Scientist: The target is a SiaC family regulatory phosphoprotein domain-containing protein from Crocinitomicaceae, and the sequence here may be only one domain of it.
Target sequence: MQRLKIDPTASSFFVDLNADTGIFNFQGESRPENAPSFFEPIIAWLITYRNTIEKDKDSHHLKVIFKLDYFNSTSTKYIVDIAKLLKSIDDLPNVNLATEWFYKSIDEDIRDSGNELIDWTGLKIKLIPYD
The starting binder is a 63-residue minibinder.
Starting binder sequence: DDLRERLEEAIDKLLKYHGGSSPSLVFFFLFLGGDDYSPEEILRFLLFIIRRRERRRRRRENQ

Predicted complex (target, then binder):
Amino acid sequence: MQRLKIDPTASSFFVDLNADTGIFNFQGESRPENAPSFFEPIIAWLITYRNTIEKDKDSHHLKVIFKLDYFNSTSTKYIVDIAKLLKSIDDLPNVNLATEWFYKSIDEDIRDSGNELIDWTGLKIKLIPYD
Amino acid sequence: DDLRERLEEAIDKLLKYHGGSSPSLVFFFLFLGGDDYSPEEILRFLLFIIRRRERRRRRRENQ
Repeated sequence: MQRLKIDPTASSFFVDLNADTGIFNFQGESRPENAPSFFEPIIAWLITYRNTIEKDKDSHHLKVIFKLDYFNSTSTKYIVDIAKLLKSIDDLPNVNLATEWFYKSIDEDIRDSGNELIDWTGLKIKLIPYD
Repeated sequence: DDLRERLEEAIDKLLKYHGGSSPSLVFFFLFLGGDDYSPEEILRFLLFIIRRRERRRRRRENQ
């Protein structure tokens, strides 16, 4: 499956979805002027990935990394959708998915947003403080 | 009925206490962004956003 890589801008995340390594990265800041245009390709990629590995008999070990400095209210909607998709991927019998959520130690909003994603979606997320 | 009341309360809280872009956000969820979402899911999104804004406001007040 082809790698999806989106370079960061001042208003949108770095995204790197690599099916060959099993490492999915989301980093930076999100306040895109057109949130559907930015996020819908990411969501479509994840749906296609889930359909592909669902038919695969091999085991898949995935690592998902969130290192988000900021995201606005509209981006929150899409991040919840992404977490729901990741949970559905982790529910597949041939998948082991580990999700890491990095937050600056002083940023309780990013930390607590990670906890709320856990509560909403059931996705297992390791909250990792950094300075 | 209970859900409708809770939705109205969440919307009112956003408009009354969280200013800024709240009217545009409410419009987005109710009319433009929510075709795939049940009223229950819309409420969960609004409450998530309200909690984030309250945390950010409290942090500014506790400096």
Where on the target does it sit?

Colleague: Mostly on two helical stretches of the target, Ser73 to Lys84 and Glu108 to Trp120, plus nearby loop residues such as Phe71, Asn72 and Asp107. The site mixes a greasy patch (Val80, Leu117, Trp120), two lysines (Lys77, Lys84) and many acids (Asp107, Glu108, Asp109, Asp112, Glu116). The binder covers it with its helices 2 and 3. Structures and binding outcomes alike are computer estimates; nobody has measured them.

Scientist: The first design is F29Q/Y37H/R52W/R59F. In the binder, Phe29 packs on the target's Lys77, and Tyr37 packs on Lys77 and hydrogen-bonds to it and Asp81. Arg52, mid-helix 3, pairs with Asp109, hydrogen-bonds to Thr76, Ser113 and the backbone of Phe71, and packs on Phe71. Arg59 pairs with Asp107. True or false: it no longer binds as well as the reference?

Colleague: True; it is predicted to bind far less well, so the starting design stays the reference. The modelled complex loses its definition, leaving no new contacts to read. One likely factor is that tryptophan cannot replace arginine's charge opposite Asp109, but four substitutions share the blame.

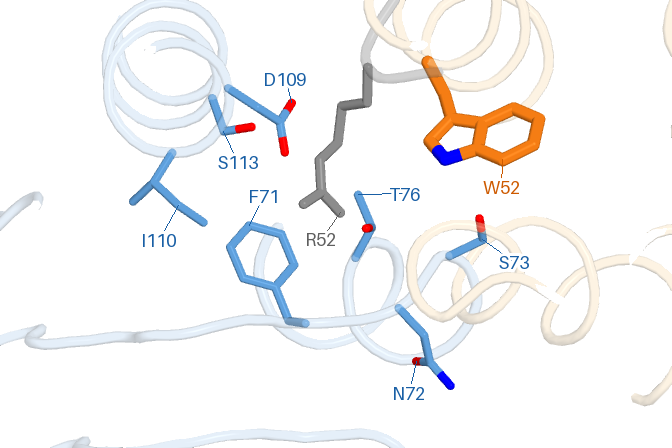
Close-up of R52W laid onto the earlier design's pose: old side chain gray, new one orange, target residues blue, including Phe71, Thr76, Asp109 and Ser113. Only one of the repeated predictions is pictured each time, with dashes for its possible hydrogen bonds; some don't hold up in repeat predictions, and the text doesn't count them.

Scientist: Next, L43A/F45D/I50L/R52M. Binder Leu43 and Ile50 have no steady target contact; Phe45 packs on the target's Lys77, Val80 and Trp120, and Arg52 has the contacts just described. How does it rate: helps, hurts or neutral?

Colleague: Hurts, and by a large predicted margin; the reference is unchanged. Again the model gives no placement worth trusting. Asp45 would put a charge against greasy Val80 and Trp120, a plausible problem, though Met52 also gives up a charge.

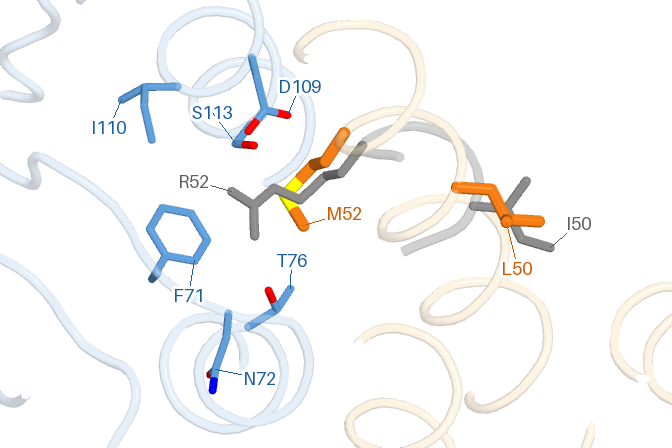
Close-up of R52M and I50L laid onto the earlier design's pose, with target residues including Phe71, Thr76, Asp109 and Ser113.

Scientist: Then E41R/R52V/R59Y. Binder Glu41, early in helix 3, forms a salt bridge with the target's Lys84; Arg52 and Arg59 face Asp109 and Asp107. Any binding penalty?

Colleague: Yes, a severe one in the predictions, and the reference holds. No reliable interface remains to inspect. Arg41 would set positive against positive at Lys84, while the other two substitutions remove positive charge near acids, so the set probably works against the site's electrostatics.

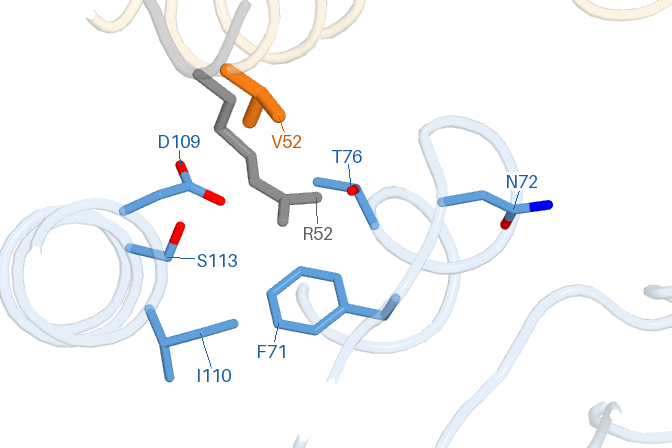
Close-up of R52V laid onto the earlier design's pose, with target residues including Phe71, Thr76, Asp109 and Ser113.

Scientist: F28M/E41D/R44E/R59L is next. Binder Phe28, in helix 2, packs on the target's Thr74 and Lys77; Glu41 pairs with Lys84, Arg44 packs on Trp120, and Arg59 pairs with Asp107. Beneficial, detrimental or neutral?

Colleague: Detrimental, strongly so by prediction; the reference stays. The binder's position becomes uncertain. Asp41 keeps its charge, so lost charge there is no explanation; Glu44 and Leu59 both reduce positive charge facing an acidic target, which may matter more.

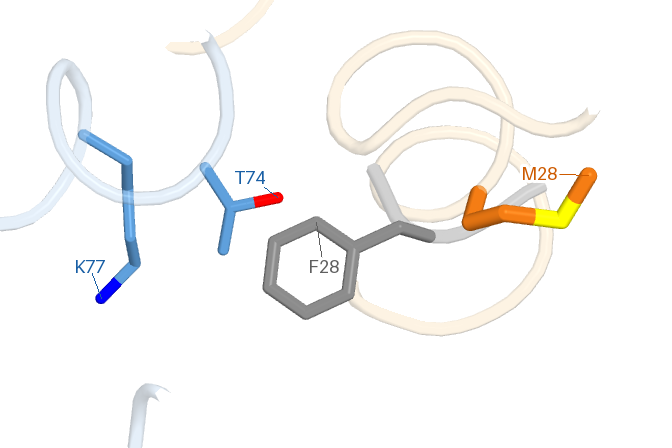
Close-up of F28M laid onto the earlier design's pose, with target residues Thr74 and Lys77.

Scientist: Now F48Y/R56K/R59P. Binder Phe48 sits in the greasy patch against the target's Thr76, Val80, Ser113, Glu116 and Trp120. Arg56 pairs with Asp109 and also packs on Tyr70; Arg59 pairs with Asp107. True or false: it binds less well than the reference?

Colleague: True, and the expected loss is large, so the reference remains. The model cannot settle on an interface. Proline within a helix tends to disrupt it, a fair suspicion here, but Tyr48 and Lys56 aren't tested separately.

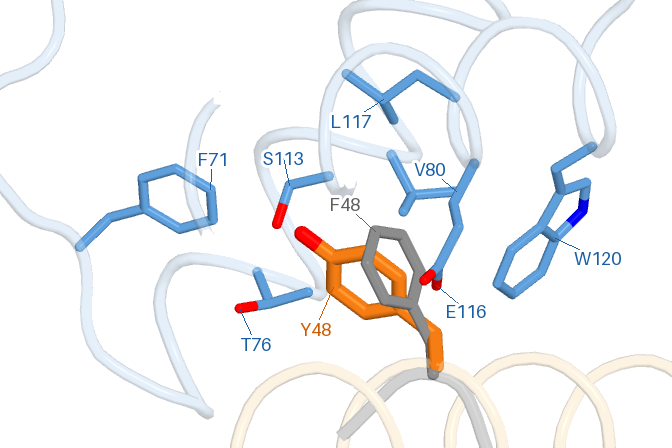
Close-up of F48Y laid onto the earlier design's pose, with target residues including Thr76, Val80, Glu116 and Trp120.

Scientist: L3V/S24D/F28L. Binder Leu3 in helix 1 and Ser24 in helix 2 have no steady target contact; Phe28 packs on Thr74 and Lys77. Helps, hurts or neutral?

Colleague: Helps, by prediction, and it becomes the new reference. Asp24 now hydrogen-bonds to the target's Asn72, Ser73 and Thr74, while Leu28 packs on Ser73. Elsewhere, binder Phe31 gains Pro36 and Thr74, and binder Asp35 pairs with Lys77. An acid probably suits this polar edge, but the credit belongs to the set.

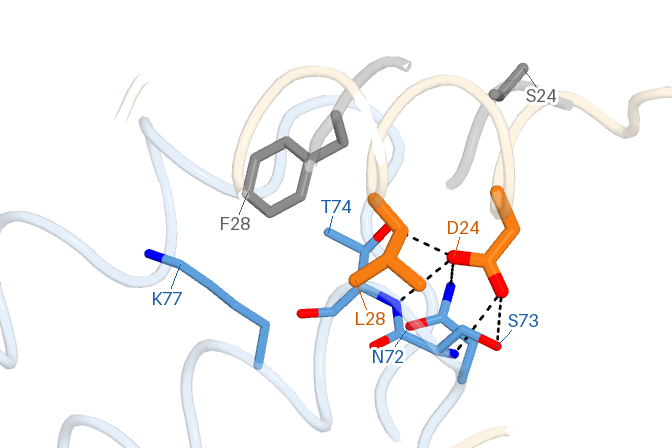
Close-up of S24D and F28L, with the old binder laid onto the new pose and target residues Asn72, Ser73, Thr74 and Lys77.

Scientist: On that reference, G33E/F45H/L47E. Binder Gly33 and Leu47 have no steady target contact; Phe45 packs on Lys77, Val80 and Trp120. Any penalty?

Colleague: Yes, a plain one in the predictions, so the reference is kept. His45 holds all three of Phe45's contacts, and Glu33 and Glu47 touch nothing steadily. Binder Asp24, however, loses its contacts with Asn72 and its hydrogen bond to Ser73's backbone, which may account for part of the loss.

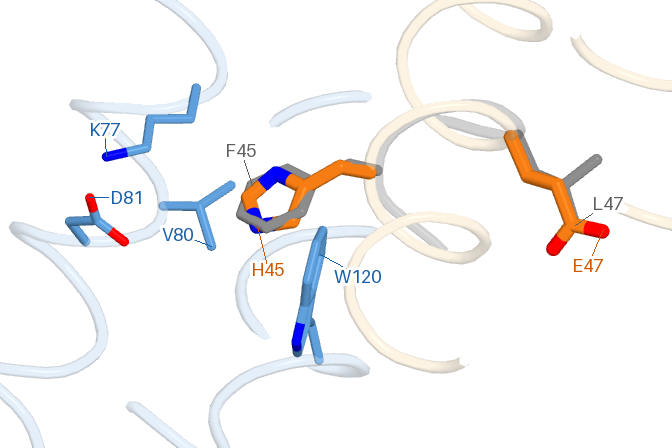
Close-up of F45H and L47E, with target residues Lys77, Val80, Asp81 and Trp120.

Scientist: R4L/F27R/N62R next. Binder Arg4 and Asn62 have no steady target contact, and Phe27 only grazes the target's Thr74. Which label: beneficial, detrimental or neutral?

Colleague: Detrimental, as modelled, and the reference doesn't move. Yet Arg62 gains a salt bridge with the target's Glu108, and Arg27 lies lightly against Glu33 and Thr74. The contacts don't explain the loss.

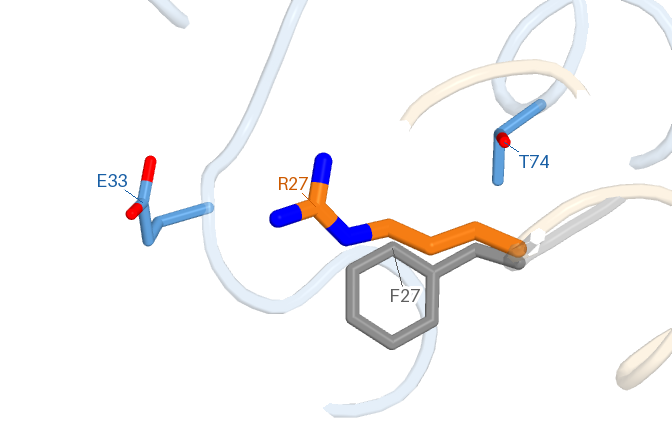
Close-up of F27R, with target residues Glu33 and Thr74.

Scientist: E41N/R52A/R55H. Binder Glu41 pairs with Lys84, Arg52 with Asp109, and Arg55 with Asp109 too, while also packing on Glu108 and Asp112 and hydrogen-bonding to Ser113. True or false: it falls short of the reference?

Colleague: True; the predicted drop is large, and the reference stands. No dependable pose survives. All three substitutions remove or weaken a charge facing its opposite on the target, a likely shared cause.

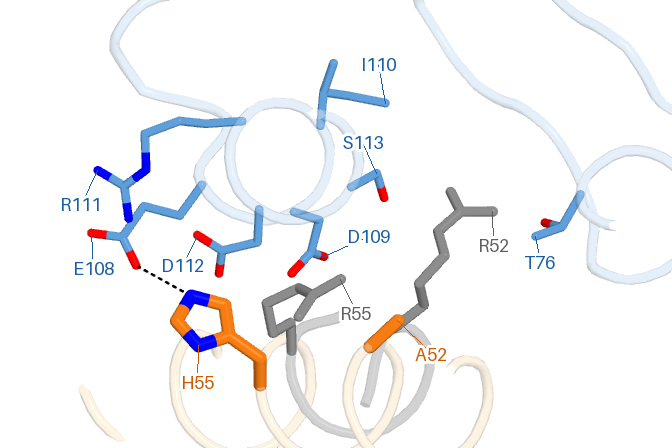
Close-up of R55H and R52A, with target residues including Thr76, Glu108, Asp109, Asp112 and Ser113.

Scientist: L28Y/E41Y/F48M. Binder Leu28 packs on Ser73, Glu41 pairs with Lys84, and Phe48 fills the patch around Val80 and Trp120. Helps, hurts or neutral?

Colleague: Hurts, heavily, according to the predictions; the reference stays. The interface can't be read with any confidence. Tyr41 lacks the charge to pair with Lys84, and Met48 lacks phenylalanine's aromatic ring; either could contribute.

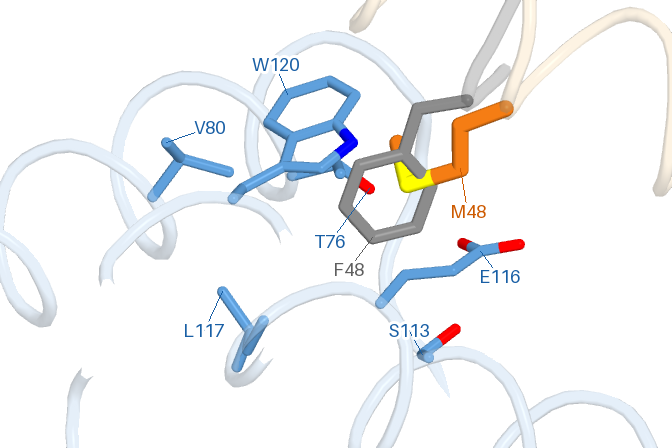
Close-up of F48M, with target residues including Thr76, Val80, Glu116, Leu117 and Trp120.

Scientist: Y37V/E41Q/R56Y. Binder Tyr37 packs on Lys77 and hydrogen-bonds to it and Asp81; Glu41 pairs with Lys84, and Arg56 with Asp109. Any penalty here?

Colleague: Yes, a large one is expected, and the reference is retained. The predicted placement falls apart. Val37 cannot make side-chain hydrogen bonds, and Gln41 and Tyr56 are uncharged, so lost polar pairing is a reasonable inference for the set.

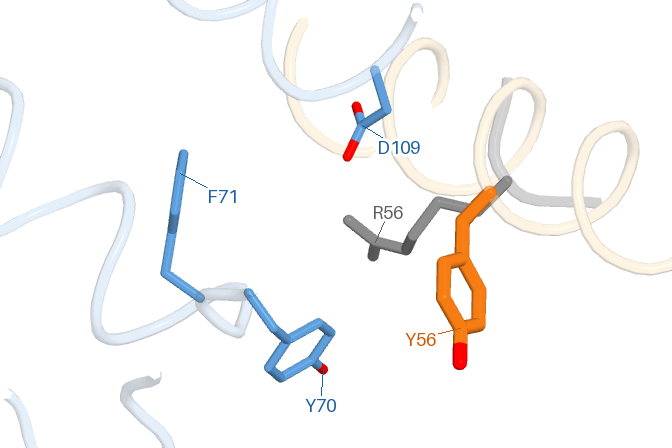
Close-up of R56Y laid onto the earlier design's pose, with target residues Tyr70, Phe71 and Asp109.

Scientist: R44E/F45H/E54L. Binder Arg44 packs on Trp120, Phe45 on Lys77, Val80 and Trp120, and Glu54 has no steady target contact. Choose a label.

Colleague: Detrimental, with a large predicted loss; the reference is unchanged. The model offers no firm contacts. Glu44 brings negative charge to an acid-rich target, the likeliest liability, though it isn't isolated.

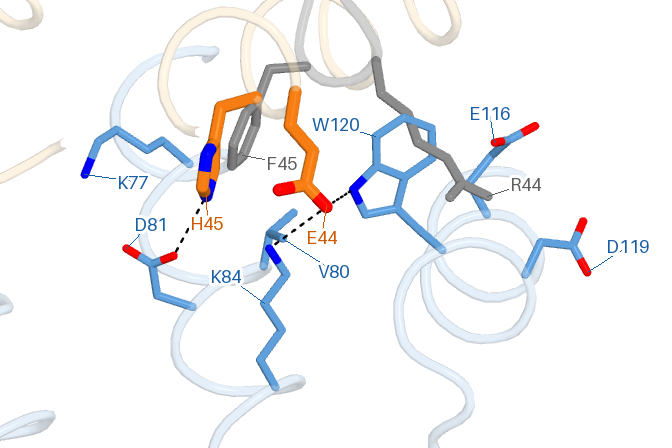
Close-up of F45H and R44E, with target residues including Lys77, Val80, Lys84, Asp119 and Trp120.

Scientist: H18D/V26A/N62R. None of the binder's His18, Val26 or Asn62 has a steady target contact. True or false: it binds less well than the reference?

Colleague: False; it is predicted to bind better, and it becomes the reference. Arg62, near the end of helix 3, forms a salt bridge with the target's Glu108. Asp18 and Ala26 make no steady contact. Opposite charges make Arg62 a plausible contributor, but it also appeared in a weaker set.

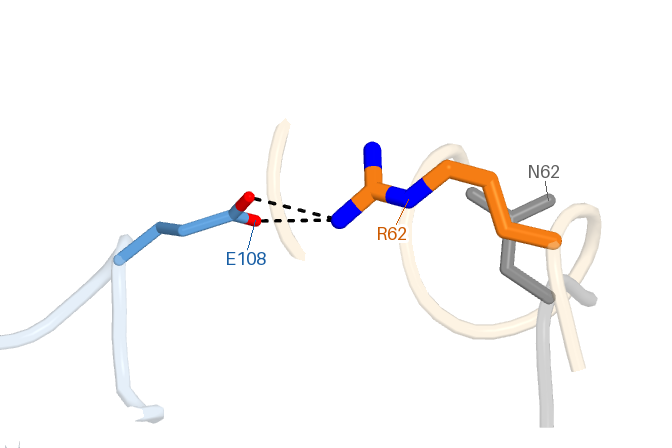
Close-up of N62R, with target residue Glu108.

Scientist: L30A/F45H/L46G. Binder Leu30 and Leu46 have no steady target contact, while Phe45 packs on Lys77, Val80 and Trp120. How does this rate?

Colleague: Hurts, with a large predicted loss, so the reference stays. His45 keeps its contacts and binder Phe48 adds Leu117, but Asp24 loses Asn72 and its hydrogen bond to Ser73's backbone. Glycine makes helices more flexible, so Gly46 may loosen the binder itself.

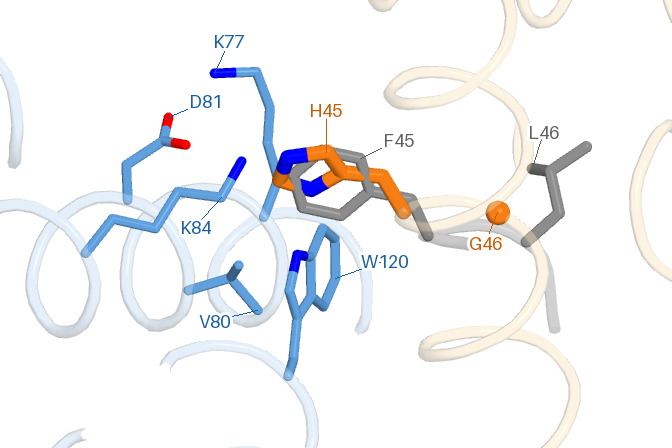
Close-up of F45H and L46G, with target residues Lys77, Val80, Asp81, Lys84 and Trp120.

Scientist: L7I/F27R/F31L/F45H. Binder Leu7 has no steady target contact, Phe27 grazes Thr74, Phe31 packs on Pro36 and Thr74, and Phe45 has its usual three. Any penalty?

Colleague: None; the predictions make it a bonus, and this is the new reference. Arg27 lies lightly near Pro32, Glu33 and Thr74. Leu31 packs on Thr74 and Tyr78, His45 keeps its contacts, and Phe48 reaches Leu117. Asp24 loses its backbone hydrogen bond to Thr74. Contacts shift more than they grow, so they don't single out a cause.

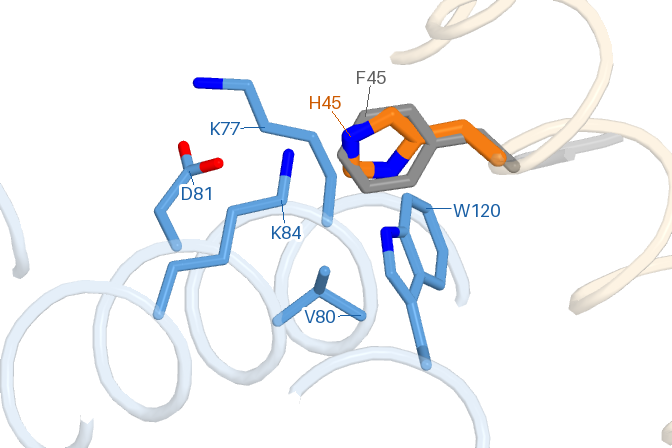
Close-up of F45H, with target residues Lys77, Val80, Asp81, Lys84 and Trp120.

Scientist: R27A/Y37N/I49A/R56Y. Binder Arg27 lies near Glu33, Tyr37 engages Lys77 and Asp81, Ile49 packs on Ser73 and Thr76, and Arg56 pairs with Asp109. Beneficial, detrimental or neutral?

Colleague: Neutral: predicted binding is about the same, and the reference is kept. Yet Asn37, Ala49 and Tyr56 hold no steady contact, and Ala27 only grazes Thr74. The contacts don't explain why losing so much costs so little.

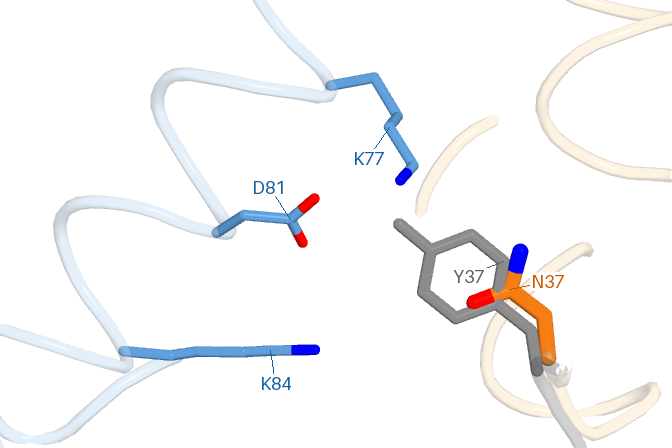
Close-up of Y37N, with target residues Lys77, Asp81 and Lys84.

Scientist: L14I/S22A/L30A. Binder Leu14, Ser22 and Leu30 all lack steady target contact. True or false: it binds less well than the reference?

Colleague: True; a plain loss is predicted, and the reference stays. The new residues touch nothing steadily, but Asp24 loses its side-chain contacts with Ser73 and its hydrogen bond to Thr74's backbone. Ala30 is smaller than leucine, so the effect may pass through the binder's own packing.

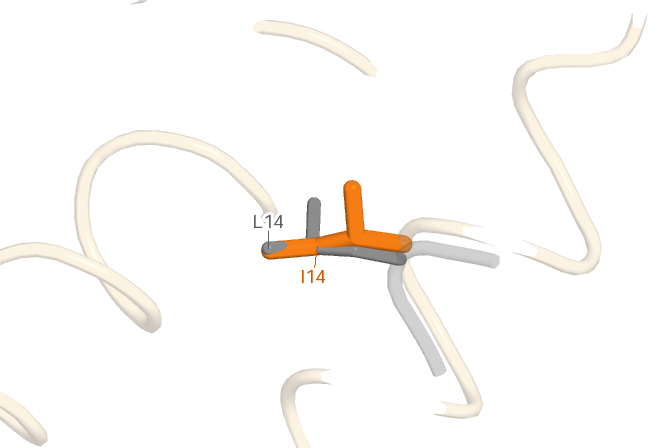
Close-up of L14I; no target residue is close enough to be drawn.

Scientist: Which design is best overall, then?

Colleague: The one that brought in L7I/F27R/F31L/F45H, on top of the two earlier improved sets. It is predicted to bind far better than the starting design.
Best binder sequence: DDVRERIEEAIDKLLKYDGGSSPDLARLFLLLGGDDYSPEEILRHLLFIIRRRERRRRRRERQ

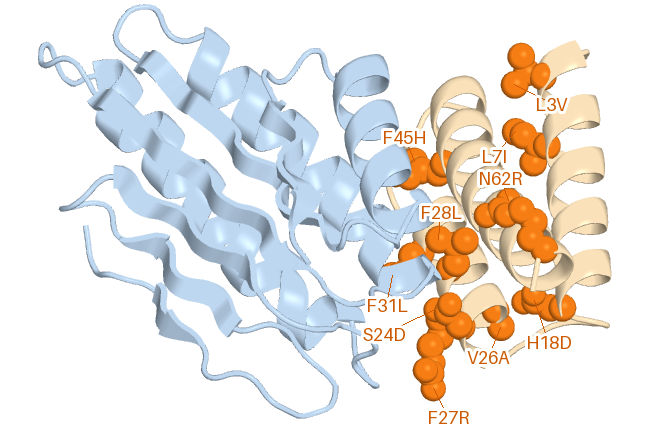
The whole final complex, target pale blue and binder pale orange, with side chains that differ from the start as orange spheres.

Scientist: So what does this target want from a binder?

Colleague: The predictions favor a helix 3 rich in arginine facing the target's acids. Arg52 is the clearest case: Trp, Met, Val and Ala all appear in badly weakened designs, though never alone. Arg51 and Arg55 also meet acids, and Arg62 can reach Glu108, though its sets went both ways. Glu41 opposite Lys84 looks worth keeping: all five replacements, even Asp, came in sets with large losses.

The greasy patch favors an aromatic at binder position 48, where Tyr and Met both came with large losses, so Phe is the safer choice. Position 45 tolerates His, which keeps Phe's contacts, but His appears in both better and worse sets; Asp appears only in a much worse one. In helix 2, Asp24 suits the polar Asn72 to Thr74 edge, and Leu28 belongs to an improved set, while Met and Tyr there do not.

Avoid negative charge at position 44, and be wary of shrinking Leu30, even though it has no steady target contact. Tyr37, Ile49 and Arg56 are less certain: one set replaced all three at no predicted cost, while other replacements at 37 and 56 came with large losses. A listed contact is a clue to importance, not proof of it.